# Redesigning an antibody Fv against a gamma-glutamylcyclotransferase family protein

The target is a gamma-glutamylcyclotransferase family protein from Eubacteriales; the sequence shown may be one domain of it. The binder is an antibody Fv, a heavy-chain and a light-chain variable domain. Residues are numbered sequentially along each chain as shown, not by an antibody scheme.

Target sequence: MKGKQRLYIAYGSNLNLEQMAFRCPTAKVVGKSELKDYELLFRGGRRGAVATVEPKAGSTVPILVWEIQKKDEALLDLYEGYPNFYDKQMLEIELDGKIVPAMVYVMTPGHSFGIPS

Starting binder, heavy chain then light chain: VH: QVQLVQSGAEVKKPGSSVKVSCKASGGTFGSYAVSWVRQAPGQGLEWMGWILVDYDVANYAQKFQGRVIITADESSNTAYMELNSLKSEDTAVYYCAKISNSSEYVEVGDNDFFLSIWGQGTMVTVSS VL: DIVLTQTPLSLPVSLGDQASISCRSSQSHLKLRILIFPHWYLQKPGQSPKLLIYKDSERESGVPDRFSGSGSGTDFTLKISRVEAEDLGVYFCSQLGRGLRFTFGAGTKLELK

Here is the predicted structure of the unmutated complex.
Amino acid sequence: MKGKQRLYIAYGSNLNLEQMAFRCPTAKVVGKSELKDYELLFRGGRRGAVATVEPKAGSTVPILVWEIQKKDEALLDLYEGYPNFYDKQMLEIELDGKIVPAMVYVMTPGHSFGIPS
Amino acid sequence: QVQLVQSGAEVKKPGSSVKVSCKASGGTFGSYAVSWVRQAPGQGLEWMGWILVDYDVANYAQKFQGRVIITADESSNTAYMELNSLKSEDTAVYYCAKISNSSEYVEVGDNDFFLSIWGQGTMVTVSS
Amino acid sequence: DIVLTQTPLSLPVSLGDQASISCRSSQSHLKLRILIFPHWYLQKPGQSPKLLIYKDSERESGVPDRFSGSGSGTDFTLKISRVEAEDLGVYFCSQLGRGLRFTFGAGTKLELK
């Protein structure tokens, strides 16, 4: 099975390589980068806070960029609770001196600010 | 309440194919996934694959890769499993099952996935 | 892929006995603390399997509290505090593997002595 490849942005606890290899065995690491003018926050529901990113001028978030197939994205959508818990955005990031589009999960509105559990 | 109703028993010759249907009754599959599991007589459960209906994306167990095709028709609320090049060792009861996510029970995303609702099973007998 | 080893393969009991069924995984999932848990299914004679336990120790709706799941690392246990006639059948443990793949143990037949 082969679909068109897409770049995926991992941040926070999703930087765990073992977890990503478990969820999406066909995904490949492309490289490290940063998400400029974003900050890492923790928000969530009743059982604790999980990571998200929100715009904030002057801040950066360390990221890991993955190359994923359509099948990998479908699996990620299940694990991330898309579209109810996380939504998807396409952002431009710098990778190896080039500006490229990449997909990122961003928590849907209305979740409380919290502390990582 | 959702029930999964499968097509009736089939007797097949080696080298032929079988296509088993699985229809959700009293509801829909939801937006998640349908899994297929088989059980040879007197044996355990063997996972064959699943389909993510909304994505039209299927994944197969390595053992069945190249012989199994799992599809779905959203308009009829029905999933299908087709097994080709049948052998006598394919004689089994074939089950469909709905994959549920634990987040459907709890608001926050500790995701666990399990086979929550099973069809009644379809006996497929392969004999010469 | 993950191999699940159930013991015993056959468990003769009298009604009212406590029963204990073991499942050992070839791989630990503790490092994936939010993702992967063992599951338990019961298949009664002539019926489809039914989910008993998910998310380590959570009982599915309608499952009596005499069923309890526990374990850590690679070792998991299903206990029945007082076996009833309706509990007879084959118990399967299951675990998610890579890419949302399912694996089942070989089963444990709970049967009358």

## The site

The heavy chain of the starting design lies over a target helix, where Trp50, Leu52, Tyr55 and Phe113 meet Ala74, Leu75, Asp77, Leu78 and the neighbouring Tyr79. Around this greasy strip the target is charged: Lys70 and Lys71 lie near heavy-chain Val57 and Asn59, and Arg46 pairs with heavy-chain Glu107. The light chain covers a second patch centred on the target's Phe22, using Leu32, Ile36 and Arg98, while the backbone of its Gly99 hydrogen-bonds to the backbone of Phe22.

Both the structures and the binding outcomes below are computed, the outcomes being predictions scored on modelled interfaces; nothing here was measured. Each round started from the best design so far, the parent sequence.

## Leucine in place of heavy-chain Phe113

Next to the parent sequence, the variant with leucine in place of heavy-chain Phe113 was predicted to bind the target better, so the swap was carried forward. Phe113 had packed against the target's Leu78 and Tyr79, and Leu113 kept both neighbours. The binder also shifted, and heavy-chain Asn101 gained a hydrogen bond to the backbone of Leu78. Perhaps the smaller, still greasy side chain allowed a better overall fit.

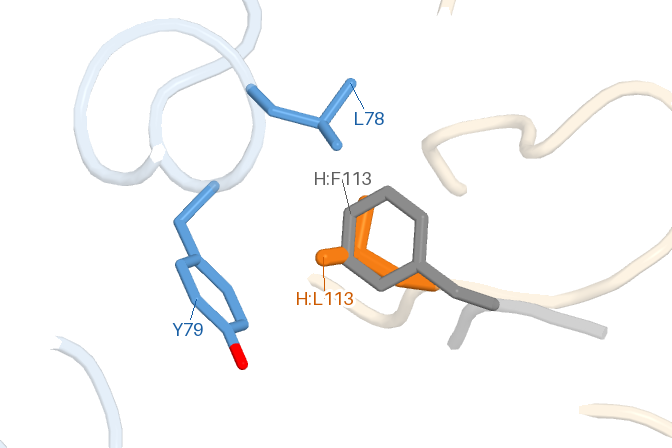
Close-up of leucine in place of heavy-chain Phe113, near target Leu78 and Tyr79; the old side chain is gray, the new one orange and the target's residues blue. Dashes in these pictures mark polar contacts in a single prediction; the description keeps to bonds found in a majority of the models.

## Threonine in place of heavy-chain Val108

In summary, threonine in place of heavy-chain Val108 was a neutral change by prediction, and the parent sequence stood. Val108 had rested on the target's Arg47; Thr108 made only slight contact with Arg47, Val50 and Phe85. The two side chains are similar in size, which may be why little changed.

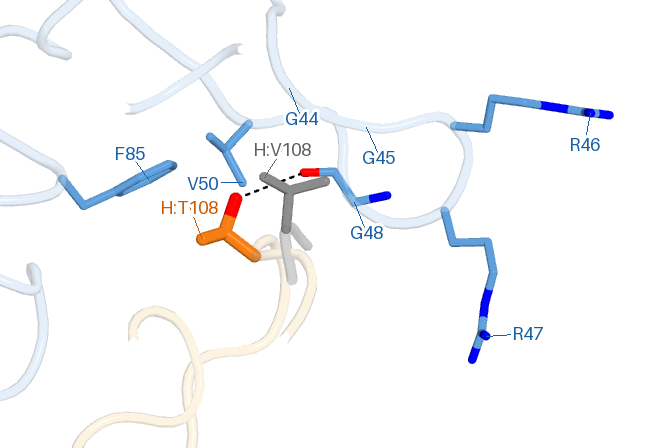
Close-up of threonine in place of heavy-chain Val108, with target residues Gly44 to Gly48, Val50 and Phe85.

## Phenylalanine in place of heavy-chain Val108, with light-chain Arg33 to asparagine, Ile36 to leucine and Glu58 to asparagine

The modelled effect of these combined swaps on target engagement was a reduction relative to the parent sequence, which was kept. Phe108 moved onto the target's Gly44, Gly45 and Arg46, Asn33 made its backbone hydrogen bond to Gln19 instead of Asn16, and Leu36 still covered Phe22. The clearest loss was at position 58, where glutamate had formed a salt bridge with the target's Arg47 and uncharged asparagine could not. That may have contributed, but the round cannot separate the swaps.

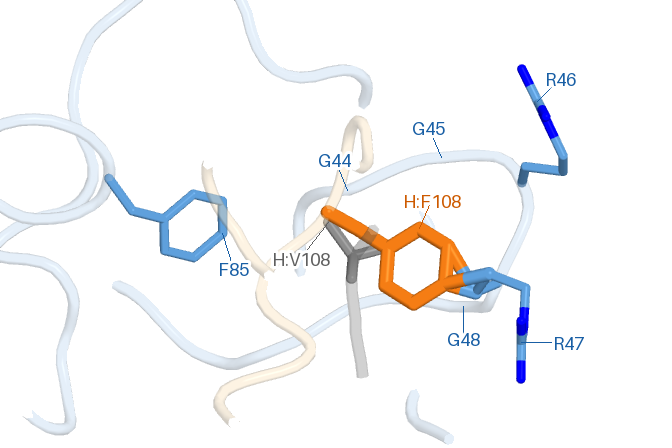
Close-up of phenylalanine in place of heavy-chain Val108, with target residues Gly44 to Gly48 and Phe85.

## Glutamate in place of heavy-chain Val108 and arginine in place of heavy-chain Asn111, with light-chain Gly99 to arginine and Leu100 to valine

Next to the parent sequence, this combined variant was expected to bind the target equally well, so nothing was carried forward. New polar contacts did appear: the Glu108 side chain hydrogen-bonded to the backbone of the target's Arg46, and Arg111 formed a salt bridge with Glu80. Light-chain Arg99 kept the backbone pairing with Phe22, and Val100 still reached Leu75. Opposite charges plausibly explain the new salt bridge, but not why the extra contacts brought no predicted gain.

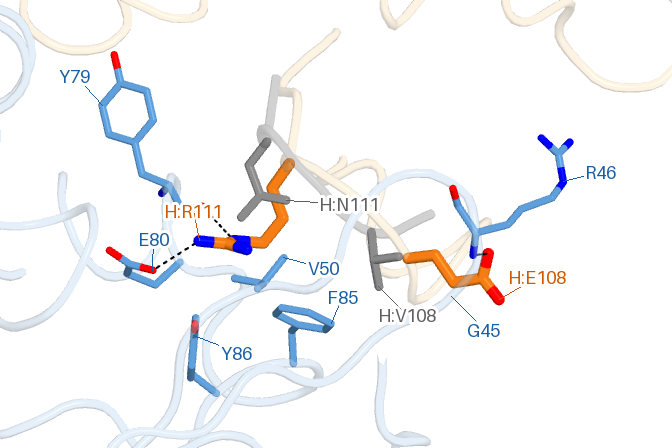
Close-up of glutamate in place of heavy-chain Val108 and arginine in place of Asn111, with target residues including Arg46, Tyr79 and Glu80.

## Glutamate in place of heavy-chain Tyr55

In summary, glutamate in place of heavy-chain Tyr55 was predicted to be neutral, leaving the parent sequence unchanged. Tyr55 had packed on the target's Lys70, Ala74 and Asp77 and hydrogen-bonded to Asp77. Glu55 gave that up and placed a negative charge close to Asp77, which should be unfavourable. Heavy-chain Val57 gained contact with Ala74, though the contacts do not really explain why the loss cost so little.

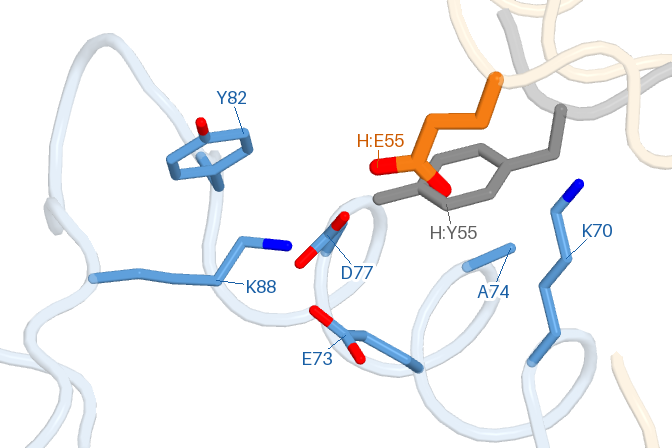
Close-up of glutamate in place of heavy-chain Tyr55, with target residues including Lys70, Ala74 and Asp77.

## Phenylalanine in place of heavy-chain Tyr55 and tyrosine in place of heavy-chain Leu113, with light-chain Leu96 and Arg98 both to tyrosine

The modelled effect of this set on target engagement was a large reduction relative to the parent sequence, which was retained. The model found no binding arrangement it could trust, so there are no new contacts to interpret. In the parent sequence, Tyr55 bonded to the target's Asp77, Leu113 covered Leu78 and Tyr79, and light-chain Arg98 lay on Phe22, while Leu96 made only light contact. Which swap did the damage is unknown.

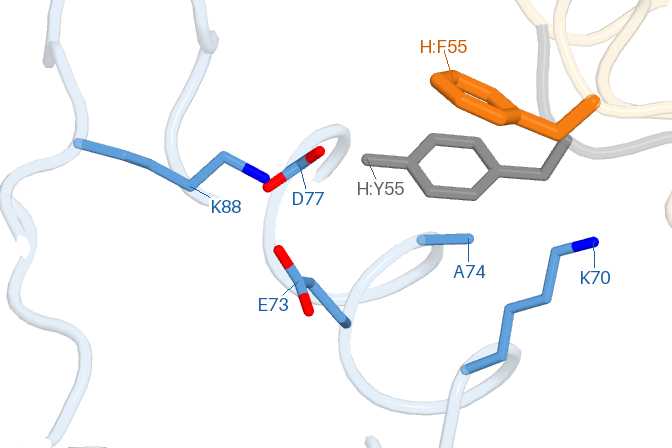
Close-up of phenylalanine in place of heavy-chain Tyr55, laid onto the earlier design's pose, with target residues including Lys70, Ala74 and Asp77.

## Methionine in place of light-chain Leu100

Next to the parent sequence, the variant with methionine in place of light-chain Leu100 was predicted to bind the target equally well, and it was not adopted. Leu100 had packed on the target's Leu75; Met100 did the same and also touched Tyr79. One flexible, greasy side chain replaced another, which probably accounts for the similar result.

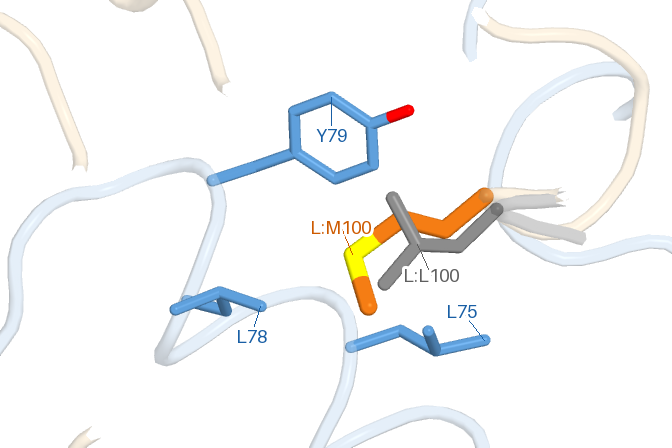
Close-up of methionine in place of light-chain Leu100, with target residues Leu75, Leu78 and Tyr79.

## Asparagine in place of heavy-chain Tyr55 and glutamate in place of heavy-chain Ile99, with light-chain Ile34 to valine and Gly99 to threonine

In summary, this group of swaps was a severe setback by prediction, and the parent sequence stayed in place. Again the model gave no reliable placement of the binder. What had been at stake was Tyr55's contact with the target's Lys70, Ala74 and Asp77, light-chain Ile34's packing on Glu18 and Phe22, and the Gly99 backbone pairing with Phe22. Heavy-chain Ile99 had made no steady contact. The blame cannot be assigned.

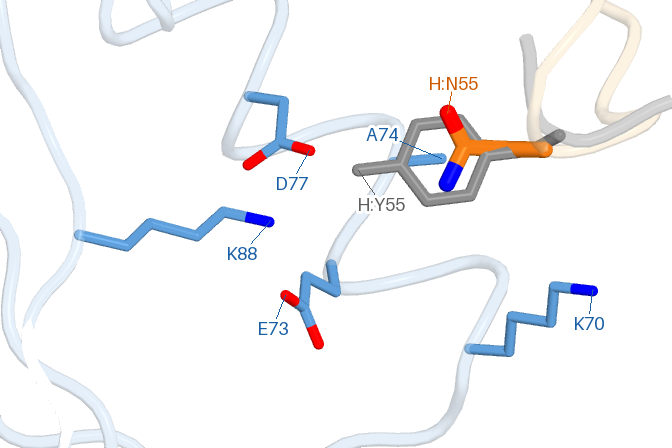
Close-up of asparagine in place of heavy-chain Tyr55, with target residues including Lys70, Ala74 and Asp77.

## Tyrosine in place of heavy-chain Leu52

The modelled effect of tyrosine in place of heavy-chain Leu52 was better target engagement than the parent sequence gave, and the swap was carried forward. Leu52 had packed on the target's Ala74, Leu75 and Leu78. Tyr52 kept Ala74 and Leu78, and added packing and a hydrogen bond to Asp77. A side chain both aromatic and polar probably suits this spot, where greasy residues adjoin an acid.

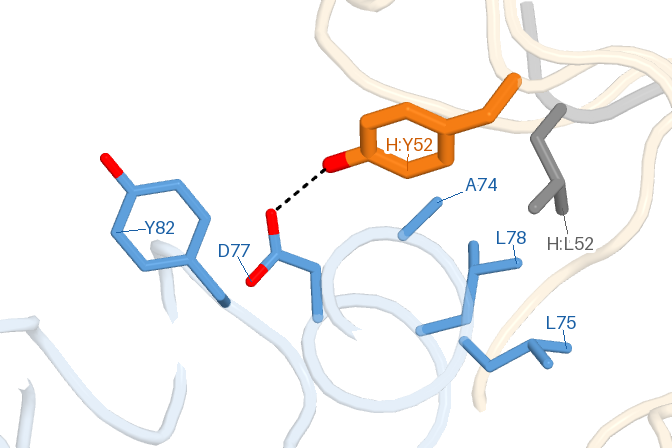
Close-up of tyrosine in place of heavy-chain Leu52, with target residues including Ala74, Asp77 and Leu78.

## Phenylalanine in place of light-chain Leu96

Next to the parent sequence, the variant with phenylalanine in place of light-chain Leu96 was expected to bind the target equally well, so leucine remained. Leu96 had only grazed the target's Phe22 and Tyr79, whereas Phe96 packed on both. The larger aromatic ring likely explains the added contact, but it brought no predicted benefit.

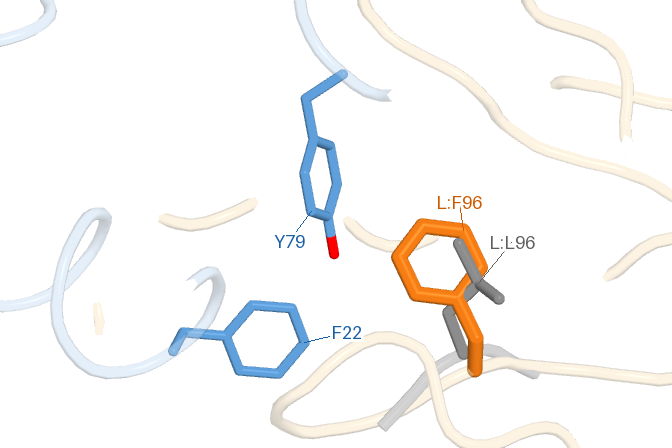
Close-up of phenylalanine in place of light-chain Leu96, with target residues Phe22 and Tyr79.

## Asparagine in place of light-chain Arg33

In summary, asparagine in place of light-chain Arg33 was neutral by prediction, and arginine was kept. Arg33 had no steady contact with the target in this parent sequence. Asn33 packed on Asn16, hydrogen-bonded to it through its backbone, and formed another hydrogen bond to Glu18. Small and polar, asparagine suits these polar neighbours, yet the contacts do not show why the gain counted for nothing.

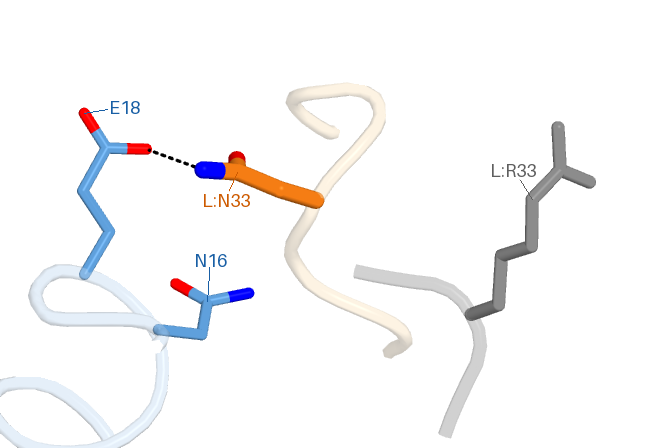
Close-up of asparagine in place of light-chain Arg33, the old binder laid onto the new pose, with target residues Asn16 and Glu18.

## Isoleucine in place of heavy-chain Leu113, with light-chain Ile34 to lysine, Leu35 to isoleucine and Gly97 to isoleucine

The modelled effect of these swaps together was weaker target engagement than the parent sequence gave, and none was kept. Heavy-chain Ile113 still covered the target's Leu78 and Tyr79. Light-chain Lys34, however, replaced a greasy contact with Gln19 by a positive charge close to Arg23, a likely source of repulsion. The binder also shifted, and heavy-chain Tyr52 lost its hydrogen bond to Asp77. The swaps were not tested apart.

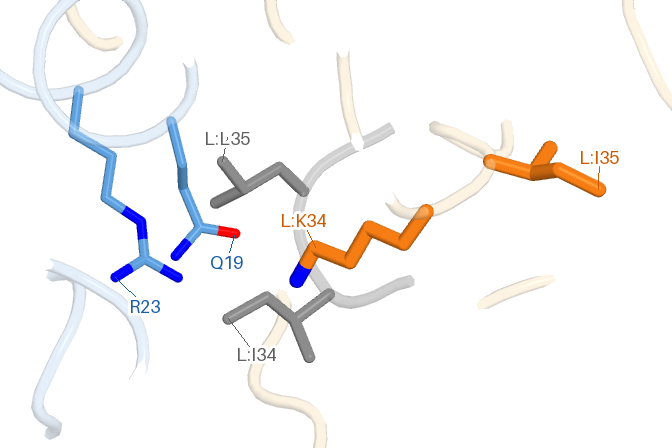
Close-up of lysine in place of light-chain Ile34 and isoleucine in place of Leu35, the old binder laid onto the new pose, with target residues Gln19 and Arg23.

## Leucine in place of heavy-chain Tyr55 and phenylalanine in place of heavy-chain Tyr32, with light-chain Leu32 to threonine and Leu96 to alanine

Next to the parent sequence, this combined variant was predicted to bind the target better, and all its swaps were carried forward. Leu55 gave up tyrosine's hydrogen bonds to the target's Asp77 and Lys88, but still packed on Glu73 and Ala74 and made a backbone hydrogen bond to Lys70. Both positions 32 lacked steady contact before and after, and light-chain Ala96 touched the target as lightly as leucine had. Leucine's greasy side chain may suit Ala74, but the gain belongs to the set.

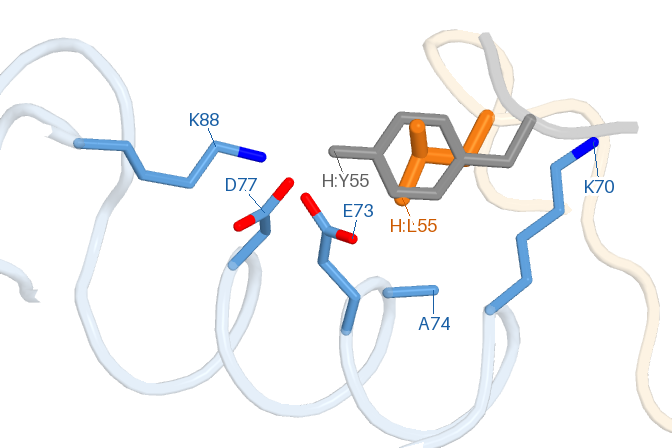
Close-up of leucine in place of heavy-chain Tyr55, with target residues including Lys70, Glu73 and Ala74.

## Proline in place of light-chain Leu100

In summary, proline in place of light-chain Leu100 was a severe setback by prediction, and leucine was retained. Leu100's packing on the target's Leu75 dwindled to slight contact, and two backbone hydrogen bonds nearby disappeared: Arg33 to Asn16 and Gly99 to Phe22. New contacts from heavy-chain Asn111 to Phe22 and Arg23 did not make up for this. Proline's rigid ring probably disturbed the loop.

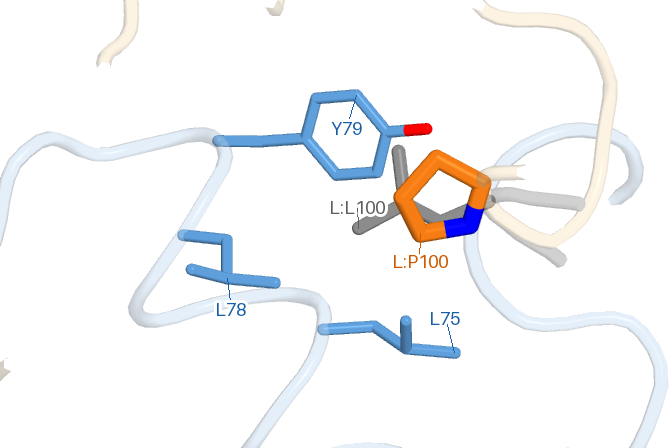
Close-up of proline in place of light-chain Leu100, with target residues Leu75, Leu78 and Tyr79.

## Phenylalanine in place of heavy-chain Val108

The modelled effect of phenylalanine in place of heavy-chain Val108, now tried alone, was comparable to the parent sequence, which stood. Val108 had packed on the target's Arg47 and Gly48; Phe108 turned to Gly44 and Phe85 instead. The bulkier aromatic side chain probably just exchanged one set of neighbours for another. The earlier setback that included this swap therefore may have come from its companions, although the parent sequence had since changed.

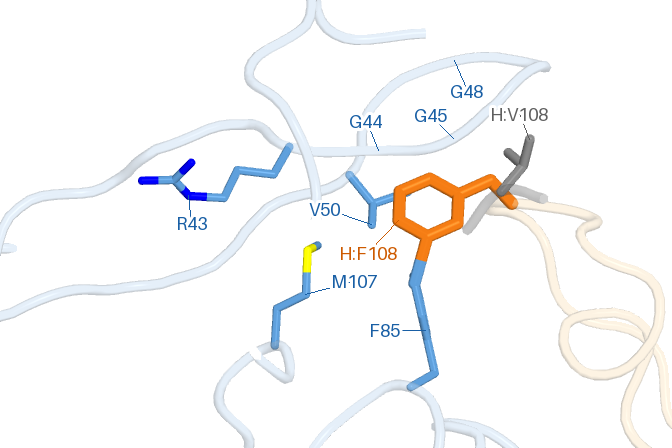
Close-up of phenylalanine in place of heavy-chain Val108, with target residues including Gly44, Gly48 and Phe85.

## Aspartate in place of heavy-chain Asn111

Next to the parent sequence, the variant with aspartate in place of heavy-chain Asn111 was predicted to bind the target equally well, and asparagine was kept. Asn111 had only skimmed the target's Arg23, Tyr79 and Glu80, while Asp111 packed on Tyr79. The two side chains are close in size, so the added charge may simply have mattered little here.

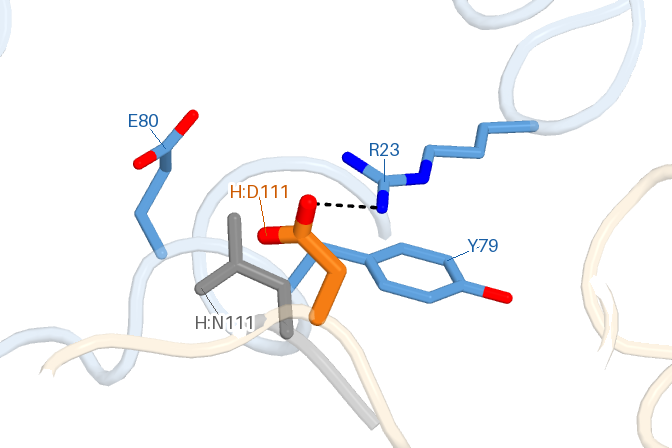
Close-up of aspartate in place of heavy-chain Asn111, with target residues Arg23, Tyr79 and Glu80.

## Serine in place of light-chain Gly99

In summary, serine in place of light-chain Gly99 was a neutral change by prediction, and glycine stayed. The backbone pairing with the target's Phe22 was the same before and after. Serine is small, which probably let it fit without disturbing that pairing.

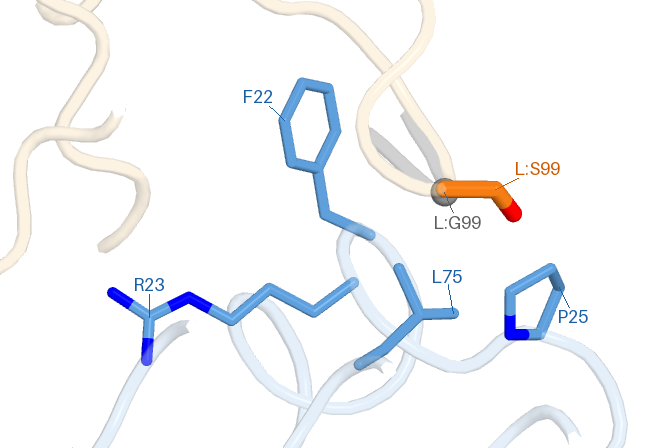
Close-up of serine in place of light-chain Gly99, with target residues Phe22, Arg23, Pro25 and Leu75.

## The design that emerged

Best design, heavy chain then light chain: VH: QVQLVQSGAEVKKPGSSVKVSCKASGGTFGSFAVSWVRQAPGQGLEWMGWIYVDLDVANYAQKFQGRVIITADESSNTAYMELNSLKSEDTAVYYCAKISNSSEYVEVGDNDLFLSIWGQGTMVTVSS VL: DIVLTQTPLSLPVSLGDQASISCRSSQSHLKTRILIFPHWYLQKPGQSPKLLIYKDSERESGVPDRFSGSGSGTDFTLKISRVEAEDLGVYFCSQAGRGLRFTFGAGTKLELK

This sequence, the parent left standing after the serine round, was predicted to bind far better than the starting design. It carries Phe32, Tyr52, Leu55 and Leu113 in the heavy chain, and Thr32 and Ala96 in the light chain.

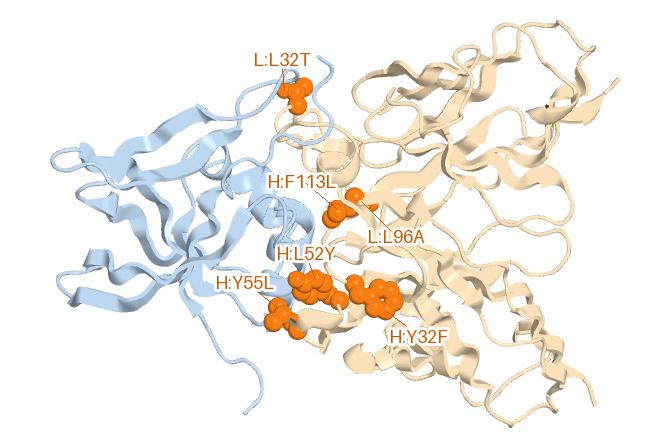
The whole final complex, with the target pale blue, the binder pale orange and the side chains that differ from the start shown as orange spheres.

## What this target wants from a binder

The predictions favor a heavy chain that covers the helix around Ala74, Leu75 and Leu78 with greasy side chains while still satisfying Asp77. Position 52 gives the clearest lesson: tyrosine, swapped in alone, did both jobs. At position 113, leucine did better than phenylalanine; isoleucine and tyrosine appeared only in sets that fared worse, so their own effects are unknown. At position 55, leucine belonged to a successful set and glutamate alone was tolerated, while phenylalanine and asparagine were seen only in failed sets.

On the light chain, the predictions favor keeping the backbone pairing between position 99 and the target's Phe22. Serine alone preserved it at no cost. Position 100 needs a flexible, greasy side chain against Leu75: leucine and methionine served equally well, valine was tolerated within a set, and proline is the one to avoid.

Heavy-chain positions 108 and 111 look forgiving, and extra contacts there earned no predicted gain. Two cautions remain tentative, since each comes from a combined round: avoid placing positive charge at light-chain position 34, near Arg23, and be wary of removing the negative charge at light-chain position 58, near Arg47.